The binder covers a patch of strands and adjoining loops on a DUF35 domain-containing protein from Comamonadaceae. Small and hydrophobic side chains fill the middle of this surface, while proline-bearing loops, some positive charges and the N-terminal tail form its rim.

Target sequence: MATQTIQTDLYKLYPSPRNAYRDVFEHQVFVPHPYAIIDLDVMELAGKTTLFGACRLSDMKMGQVVSFELAQDQARFERLFSPD

Starting minibinder, 72 residues: LKRLARRLLRRVIRLGLKHPKRSKKTVASAIYIYDEYIGPLEHEEDEEGYADYYEFAIRFLQESIEIIKALA

This is the structural model for those sequences.
């Protein structure tokens, strides 16, 4: 079985070949290119997260999706990672 | 697919040199994704079985080129 992508309503997700962890959690944030380097360890998140390469299906924009087990972690990420 | 991905990465880097400060994030992101998705496949001869990893990397690199070109 070679196909590794996961299609959701909003994204085509590409799990990293370096990472065996494939869980897609409910709370998701799309991070568009060129903001691809994401350091989740420094954000002191409480739950589990998974980082995927991603294509946003609405406009085919390349980027990454971070999925969060906990909604509070999504909210914390969005505050800390805001580009402005 | 490996040759295409390598050629695209080289082009991203060469174009980035024209705008070294403004393209730094884009070039760094392209290198990161290439290493994450293509790097593990360096010794794999079966490209068809890993087509989705190549697809993501190639499209990401192509978009990197477009971003750098837009910096003018």

The structures and all effects on binding come from a prediction model, so they are plausible estimates, not measurements.

Two binder helices make the interface. Helix 2 runs from the target loop around P34 to the loop carrying S16, P17 and R18. Helix 3 crosses the strands at the target's Y14 and M62 and finishes beside its H33. Each design modifies the running best, initially the starting sequence.

## Design 1: K25→R

The binder's K25, on helix 2, rests against target P34 and Y35. Making it arginine leaves the design level with the start by the score. R25 meets the same residues, suggesting that either long, positive side chain can lie along these rings.

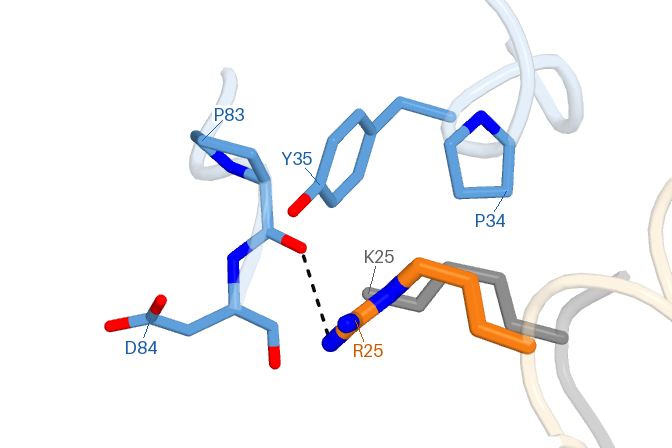
K25→R near target P34, Y35 and D84, with the old side chain gray, the new one orange and target residues blue. In every panel, a dashed line is a polar contact in that particular model; the discussion ignores those that don't recur across predictions.

## Design 2: I33→M + P40→R + Y53→M

The binder's I33 grazes target Q64, its P40 sits against target P17 and R18, and its Y53 covers target Q4 and P17. By the score, the combination is a tie.

M33 reaches target A36 and Q64, and M53 spreads over target T3, Y14, P15 and P17. However, R40 brings a positive charge close to target R18, and binder S29 and D35 each lose a hydrogen bond. Gains and losses may cancel.

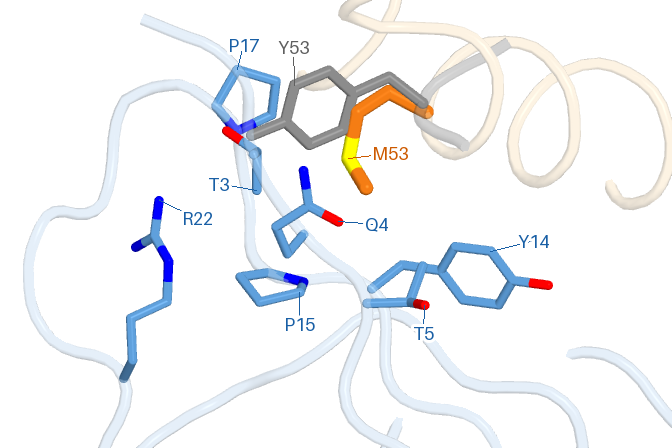
Y53→M among target T3, Q4, Y14, P15 and P17.

## Design 3: R59→N

On helix 3, R59 leans on target M62. The shorter, neutral asparagine is neither superior nor inferior by the score. It still touches that methionine, so arginine's length and charge appear dispensable here.

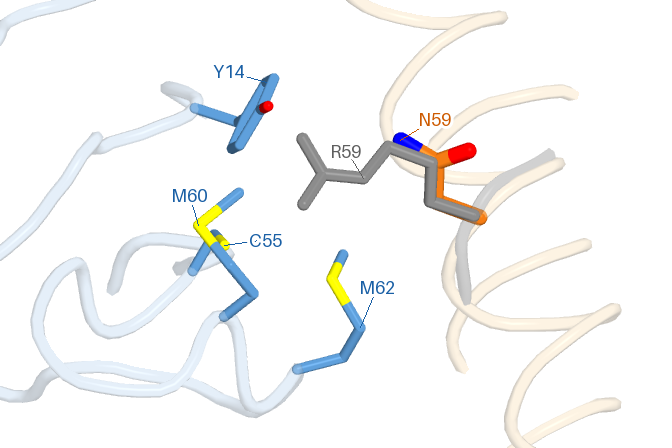
R59→N beside target Y14 and M62.

## Design 4: K25→M + D35→Y + F60→Y

K25 lies on target P34 and Y35, D35 forms a salt bridge and a backbone hydrogen bond with target R18, and F60 touches target H33. Changing all three makes no real difference by the score.

M25 preserves the lysine's packing, and the binder's new Y35 keeps only the backbone bond. Y60 extends to target M62 and G63, while binder S29 and E63 give up some contact. Apparently the salt bridge can be spared, at least in this combination.

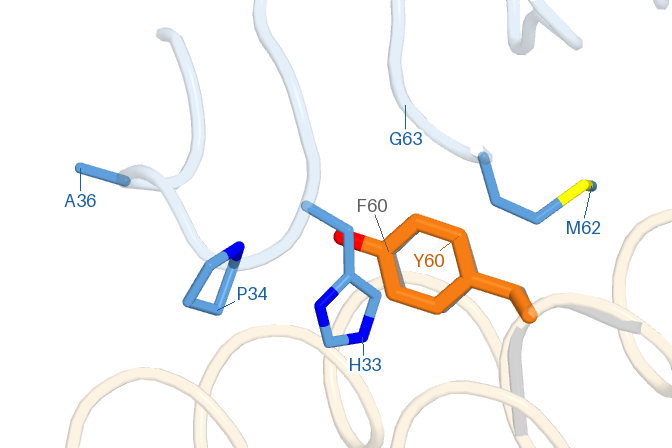
F60→Y with target H33, M62 and G63.

## Design 5: Y32→F

This change removes the hydroxyl from Y32, which rests on target I37. The result is on a par with the running best by the score. Phenylalanine makes the same contact, so the ring probably does the work.

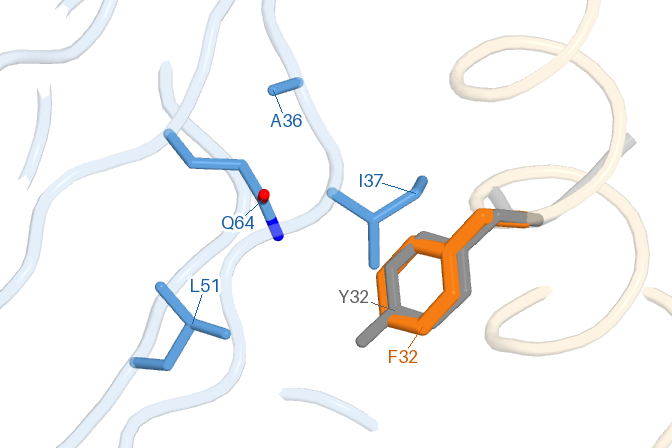
Y32→F next to target A36 and I37.

## Design 6: S29→N

The small S29 hydrogen-bonds to the backbone of target P34 and A36. With asparagine, the score is essentially unchanged.

N29 bonds to target H33 and the backbone of target P34 and Y35. Elsewhere, binder Y53 gains a bond to target P15, but Y32 leaves target I37 and E55 loses its polar links to target K12 and Y14. This looks like an even trade, and the start remains the running best.

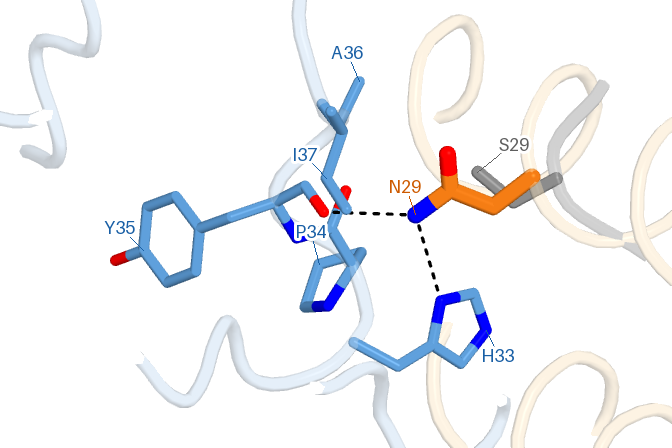
S29→N along target H33, P34, Y35 and A36.

## Design 7: I67→M

Near the end of helix 3, I67 contacts target H33. The methionine version is superior by the score and becomes the running best.

M67 keeps that contact and also reaches target P34. Isoleucine branches close to the backbone, whereas methionine is longer and more flexible, which probably lets it drape across both rings and bury more surface.

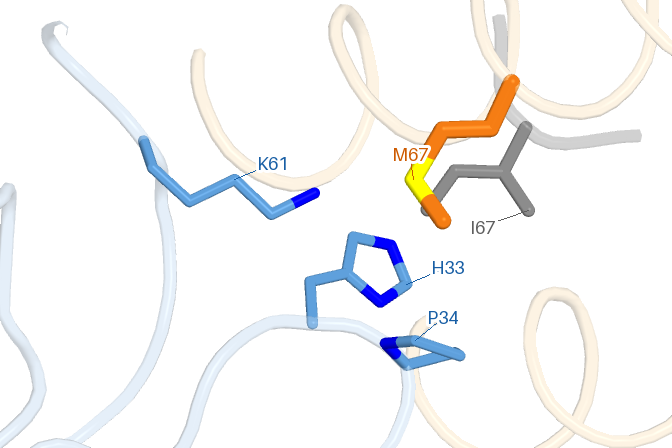
I67→M beside target H33 and P34.

## Design 8: K25→R

With M67 in place, arginine again replaces K25, which still lies against target P34 and Y35. The design matches the running best by the score. The contacts are again unaltered, so the larger charged group seems to add nothing, and lysine stays.

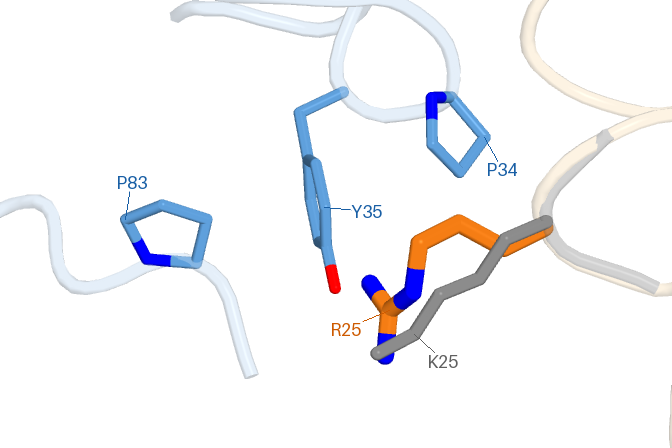
K25→R with target P34, Y35 and P83.

## Design 9: P40→D + F60→Y + M67→I

In the running best, P40 touches target P17 and R18, F60 touches target H33 and M62, and M67 spans target H33 and P34. This design is far inferior by the score.

The binder adopts a different pose. D40 finds no stable partner, Y60 hydrogen-bonds with target H33 and Y35, and I67 touches only target P34. Undoing the methionine probably costs something, and removing proline may loosen the binder's loop. Y60 is tolerated in design 4, so it is hard to blame alone.

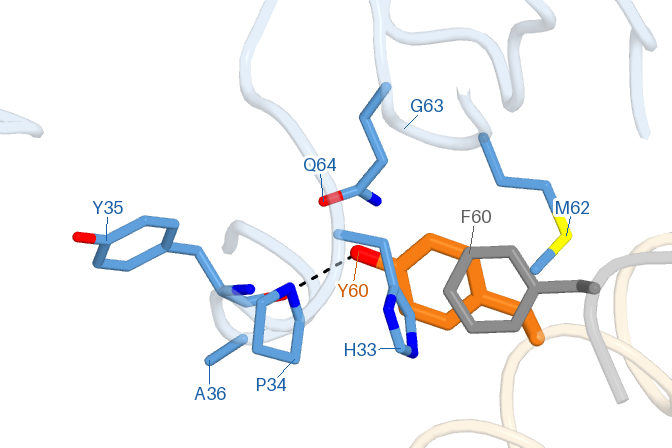
F60→Y among target H33, Y35, M62 and G63.

## Design 10: F60→N

Here only F60 changes, giving up the ring that sits against target H33 and M62. By the score, asparagine is inferior by a wide margin.

N60 merely brushes target H33, Y35 and M62, and binder T26, S29 and D52 lose contacts too. A small polar amide presumably leaves a gap that phenylalanine or tyrosine can fill, disturbing how both helices sit.

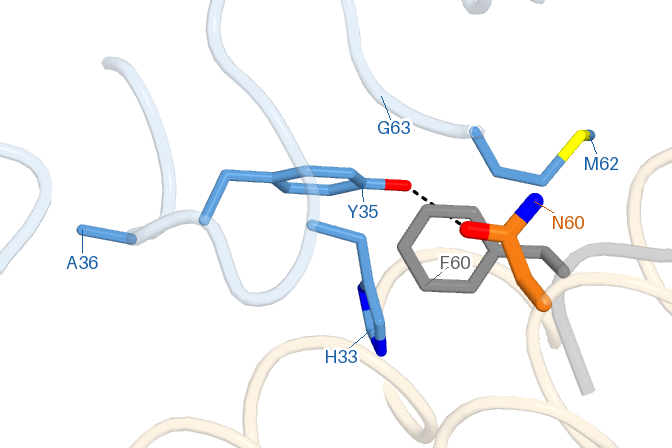
F60→N near target H33, Y35 and M62.

## Design 11: T26→Q

From helix 2, T26 also presses on target H33. Glutamine proves inferior by the score. Despite its length, Q26 only skims target H33 and P34. Binder S29 loses its bond to target A36, and Y53 shifts from target Q4 to T3. A long polar side chain seems a poor fit for this close approach.

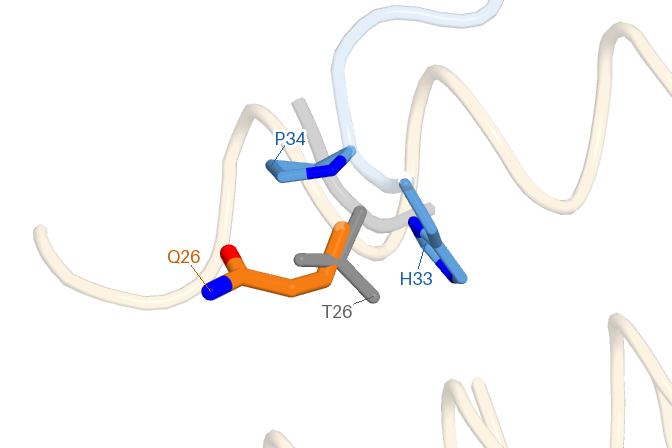
T26→Q beside target H33 and P34.

## Design 12: R10→I + K25→E + M67→I

R10, on helix 1, has no lasting contact with the target. K25 lies on target P34 and Y35, and M67 on target H33 and P34. Together the changes are inferior by the score.

I10 stays out of the interface, E25 hardly reaches target P34, and I67 loses that proline. Binder T26 also leaves target H33, although D35 picks up a salt bridge to target R18. Reversing design 7 could explain the result by itself, so the cost of E25 is uncertain.

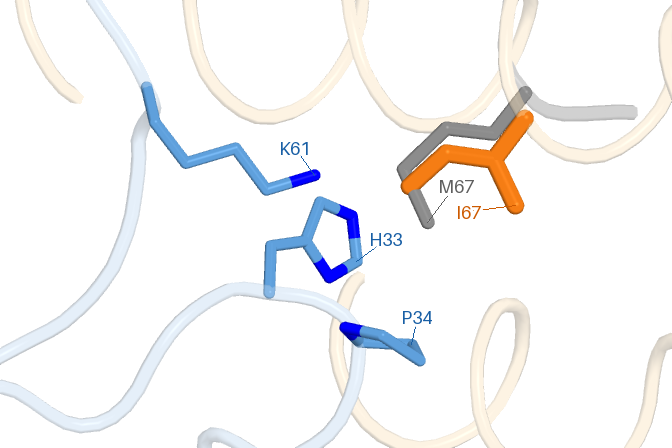
M67→I with target H33, P34 and K61.

## Design 13: E63→H

E63 nestles among target H33, K61 and M62, forming a salt bridge with the lysine and a hydrogen bond to the methionine's backbone. Histidine gives an inferior design by the score. It still touches target H33 and K61 but makes neither polar interaction, which suggests that the carboxylate matters beyond simply filling space.

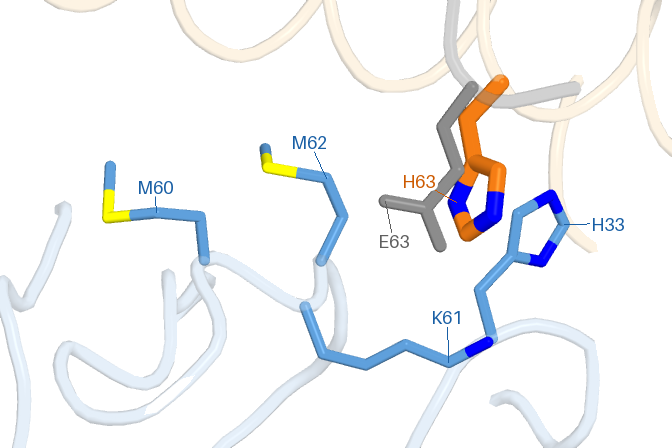
E63→H among target H33, K61 and M62.

## Design 14: Y37→F + R59→E + S64→N

Y37 lies along target residues Y14 to P17 and hydrogen-bonds to the backbone of target Y14 and G53. R59 touches target M62, and S64 bonds to target H33. The score marks this design as greatly inferior.

F37 remains packed but loses both backbone bonds, while E59 and N64 keep their predecessors' partners. Helix 2 sheds contacts around target P34, and new ones appear at the target's P17 and N-terminus. The missing hydroxyl is the likeliest cause, though it is not tested alone.

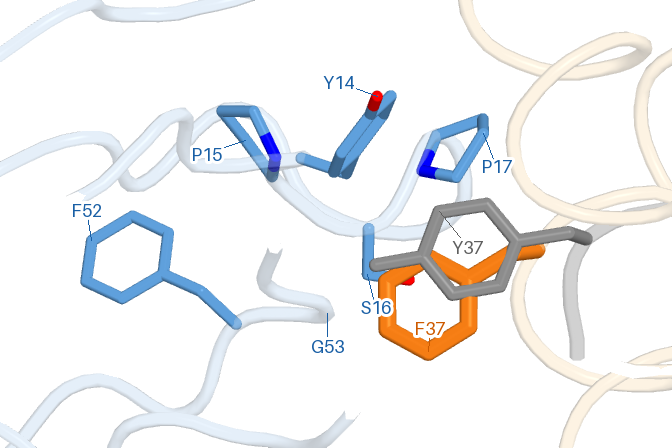
Y37→F with target Y14, P15, S16 and G53.

## Design 15: T26→V + G49→Y + Y53→E

T26 contacts target H33, G49 scarcely reaches target A2, and Y53 rests on target Q4 and P17, hydrogen-bonding to the glutamine. By the score this design is superior, and all three changes join M67 in the running best.

V26, shaped like threonine but nonpolar, covers both target H33 and P34. Y49 lays a ring against target A2. E53 hydrogen-bonds to target T3 and still touches P17, although binder D52 loses its bond to target Q4. Closer packing at both ends of the interface is a plausible explanation, but no single change can take the credit.

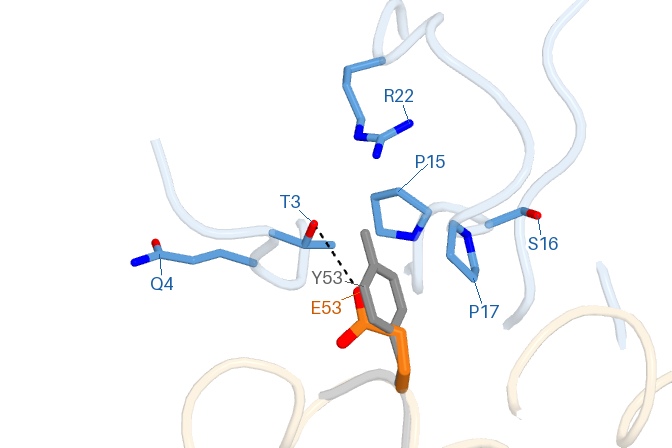
Y53→E near target T3, Q4 and P17.

## Design 16: F56→L

F56 sits centrally, over target Y14, G53, A54 and M62. Leucine at this position is inferior by the score. It reaches only target Y14 and G53, and binder V26, S29 and R59 lose contacts, though F60 gains target G63. Glycine and alanine offer a low surface, which probably takes a large flat ring to cover.

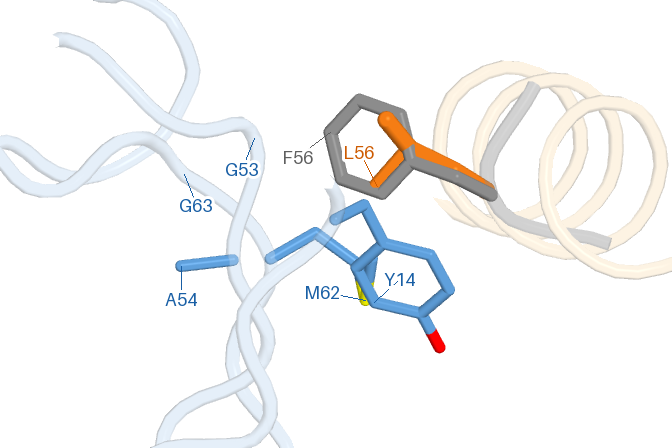
F56→L over target Y14, G53, A54 and M62.

## Design 17: E36→V + Y37→L + F60→E

E36 hydrogen-bonds to target S16 and pairs with target R18. Y37 bonds to the backbone of target Y14 and G53, and F60 lies against target H33 and M62. The outcome is far inferior by the score.

The binder can no longer be placed reliably, so there are no new contacts to interpret. Removing helix 2's polar anchors while putting a charge in an aromatic site could account for this, in keeping with designs 10 and 14.

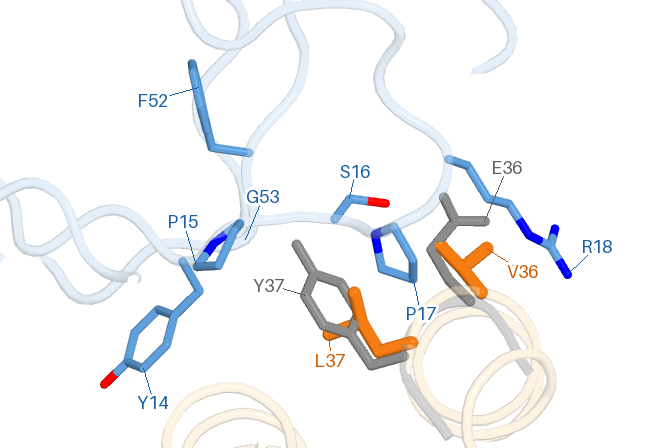
E36→V + Y37→L beside target Y14, S16, R18 and G53.

## Design 18: F56→H + E63→V + S64→N

F56 covers the target's central strands, E63 holds target K61 and M62, and S64 bonds to target H33. By the score, their replacement is heavily inferior to the running best.

The modelled pose is too uncertain to read. Other changes at 56 and 63 are each unfavorable alone, so a more polar central ring and a lost carboxylate may compound one another. The part played by N64 is unknown.

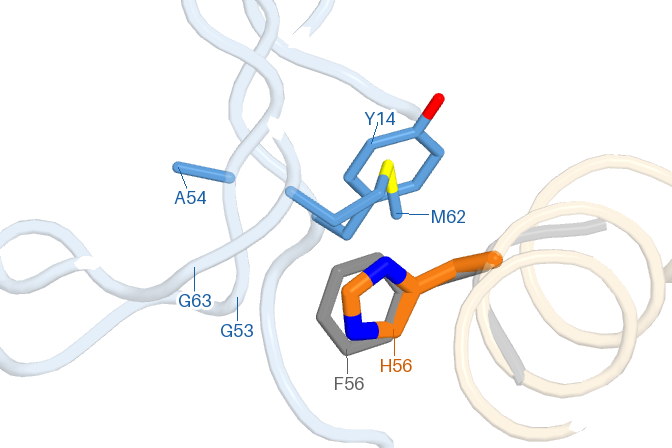
F56→H with target Y14, G53, A54 and M62.

## Design 19: I33→R + E36→Y + F56→S

I33 now packs against target A36 and Q64, E36 engages target S16 and R18, and F56 bridges target Y14 and M62. This combination is much inferior by the score.

R33 bonds to the backbone of target G63. Y36 touches target R18 and L51 but cannot form the salt bridge, and S56 retains only target Y14. Binder Y37 exchanges its bond to target Y14 for one to Q64. Losing the central ring probably outweighs these new contacts, although the other changes may contribute.

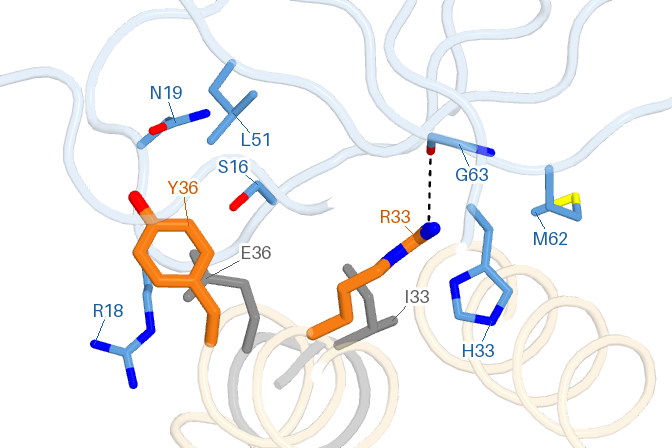
I33→R + E36→Y near target S16, R18, L51 and G63.

## What this target wants

The overall best is design 15, carrying T26→V + G49→Y + Y53→E + I67→M. It is far superior to the start by the score, and its interface is predicted with confidence.

Final sequence: LKRLARRLLRRVIRLGLKHPKRSKKVVASAIYIYDEYIGPLEHEEDEEYYADEYEFAIRFLQESIEMIKALA

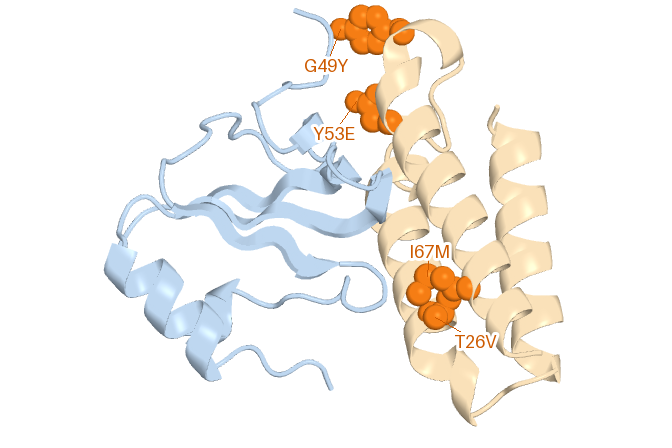
The final complex, with the target pale blue, the binder pale orange and side chains that differ from the start as orange spheres.

The predictions favor large aromatic side chains at binder positions 56 and 60, covering the target from Y14 across M62 to H33. Around them they favor specific polar partners: E63 for target K61 and the M62 backbone, Y37 for the backbone of target Y14 and G53, and E36 for target S16 and R18. The case for Y37 and E36 rests on combined changes.

The predicted gains come at the rim. Methionine at 67 suits target H33 and P34, and V26, Y49 and E53 help as a group, against that same loop and the target's N-terminal tail. Arginine at 25, asparagine at 29 or 59, and phenylalanine at 32 are tolerated without benefit.

The predictions argue against shrinking either central ring, putting glutamine at 26 or removing the carboxylate at 63. More tentatively, they also favor keeping the binder's Y37 hydroxyl and its loop proline, P40.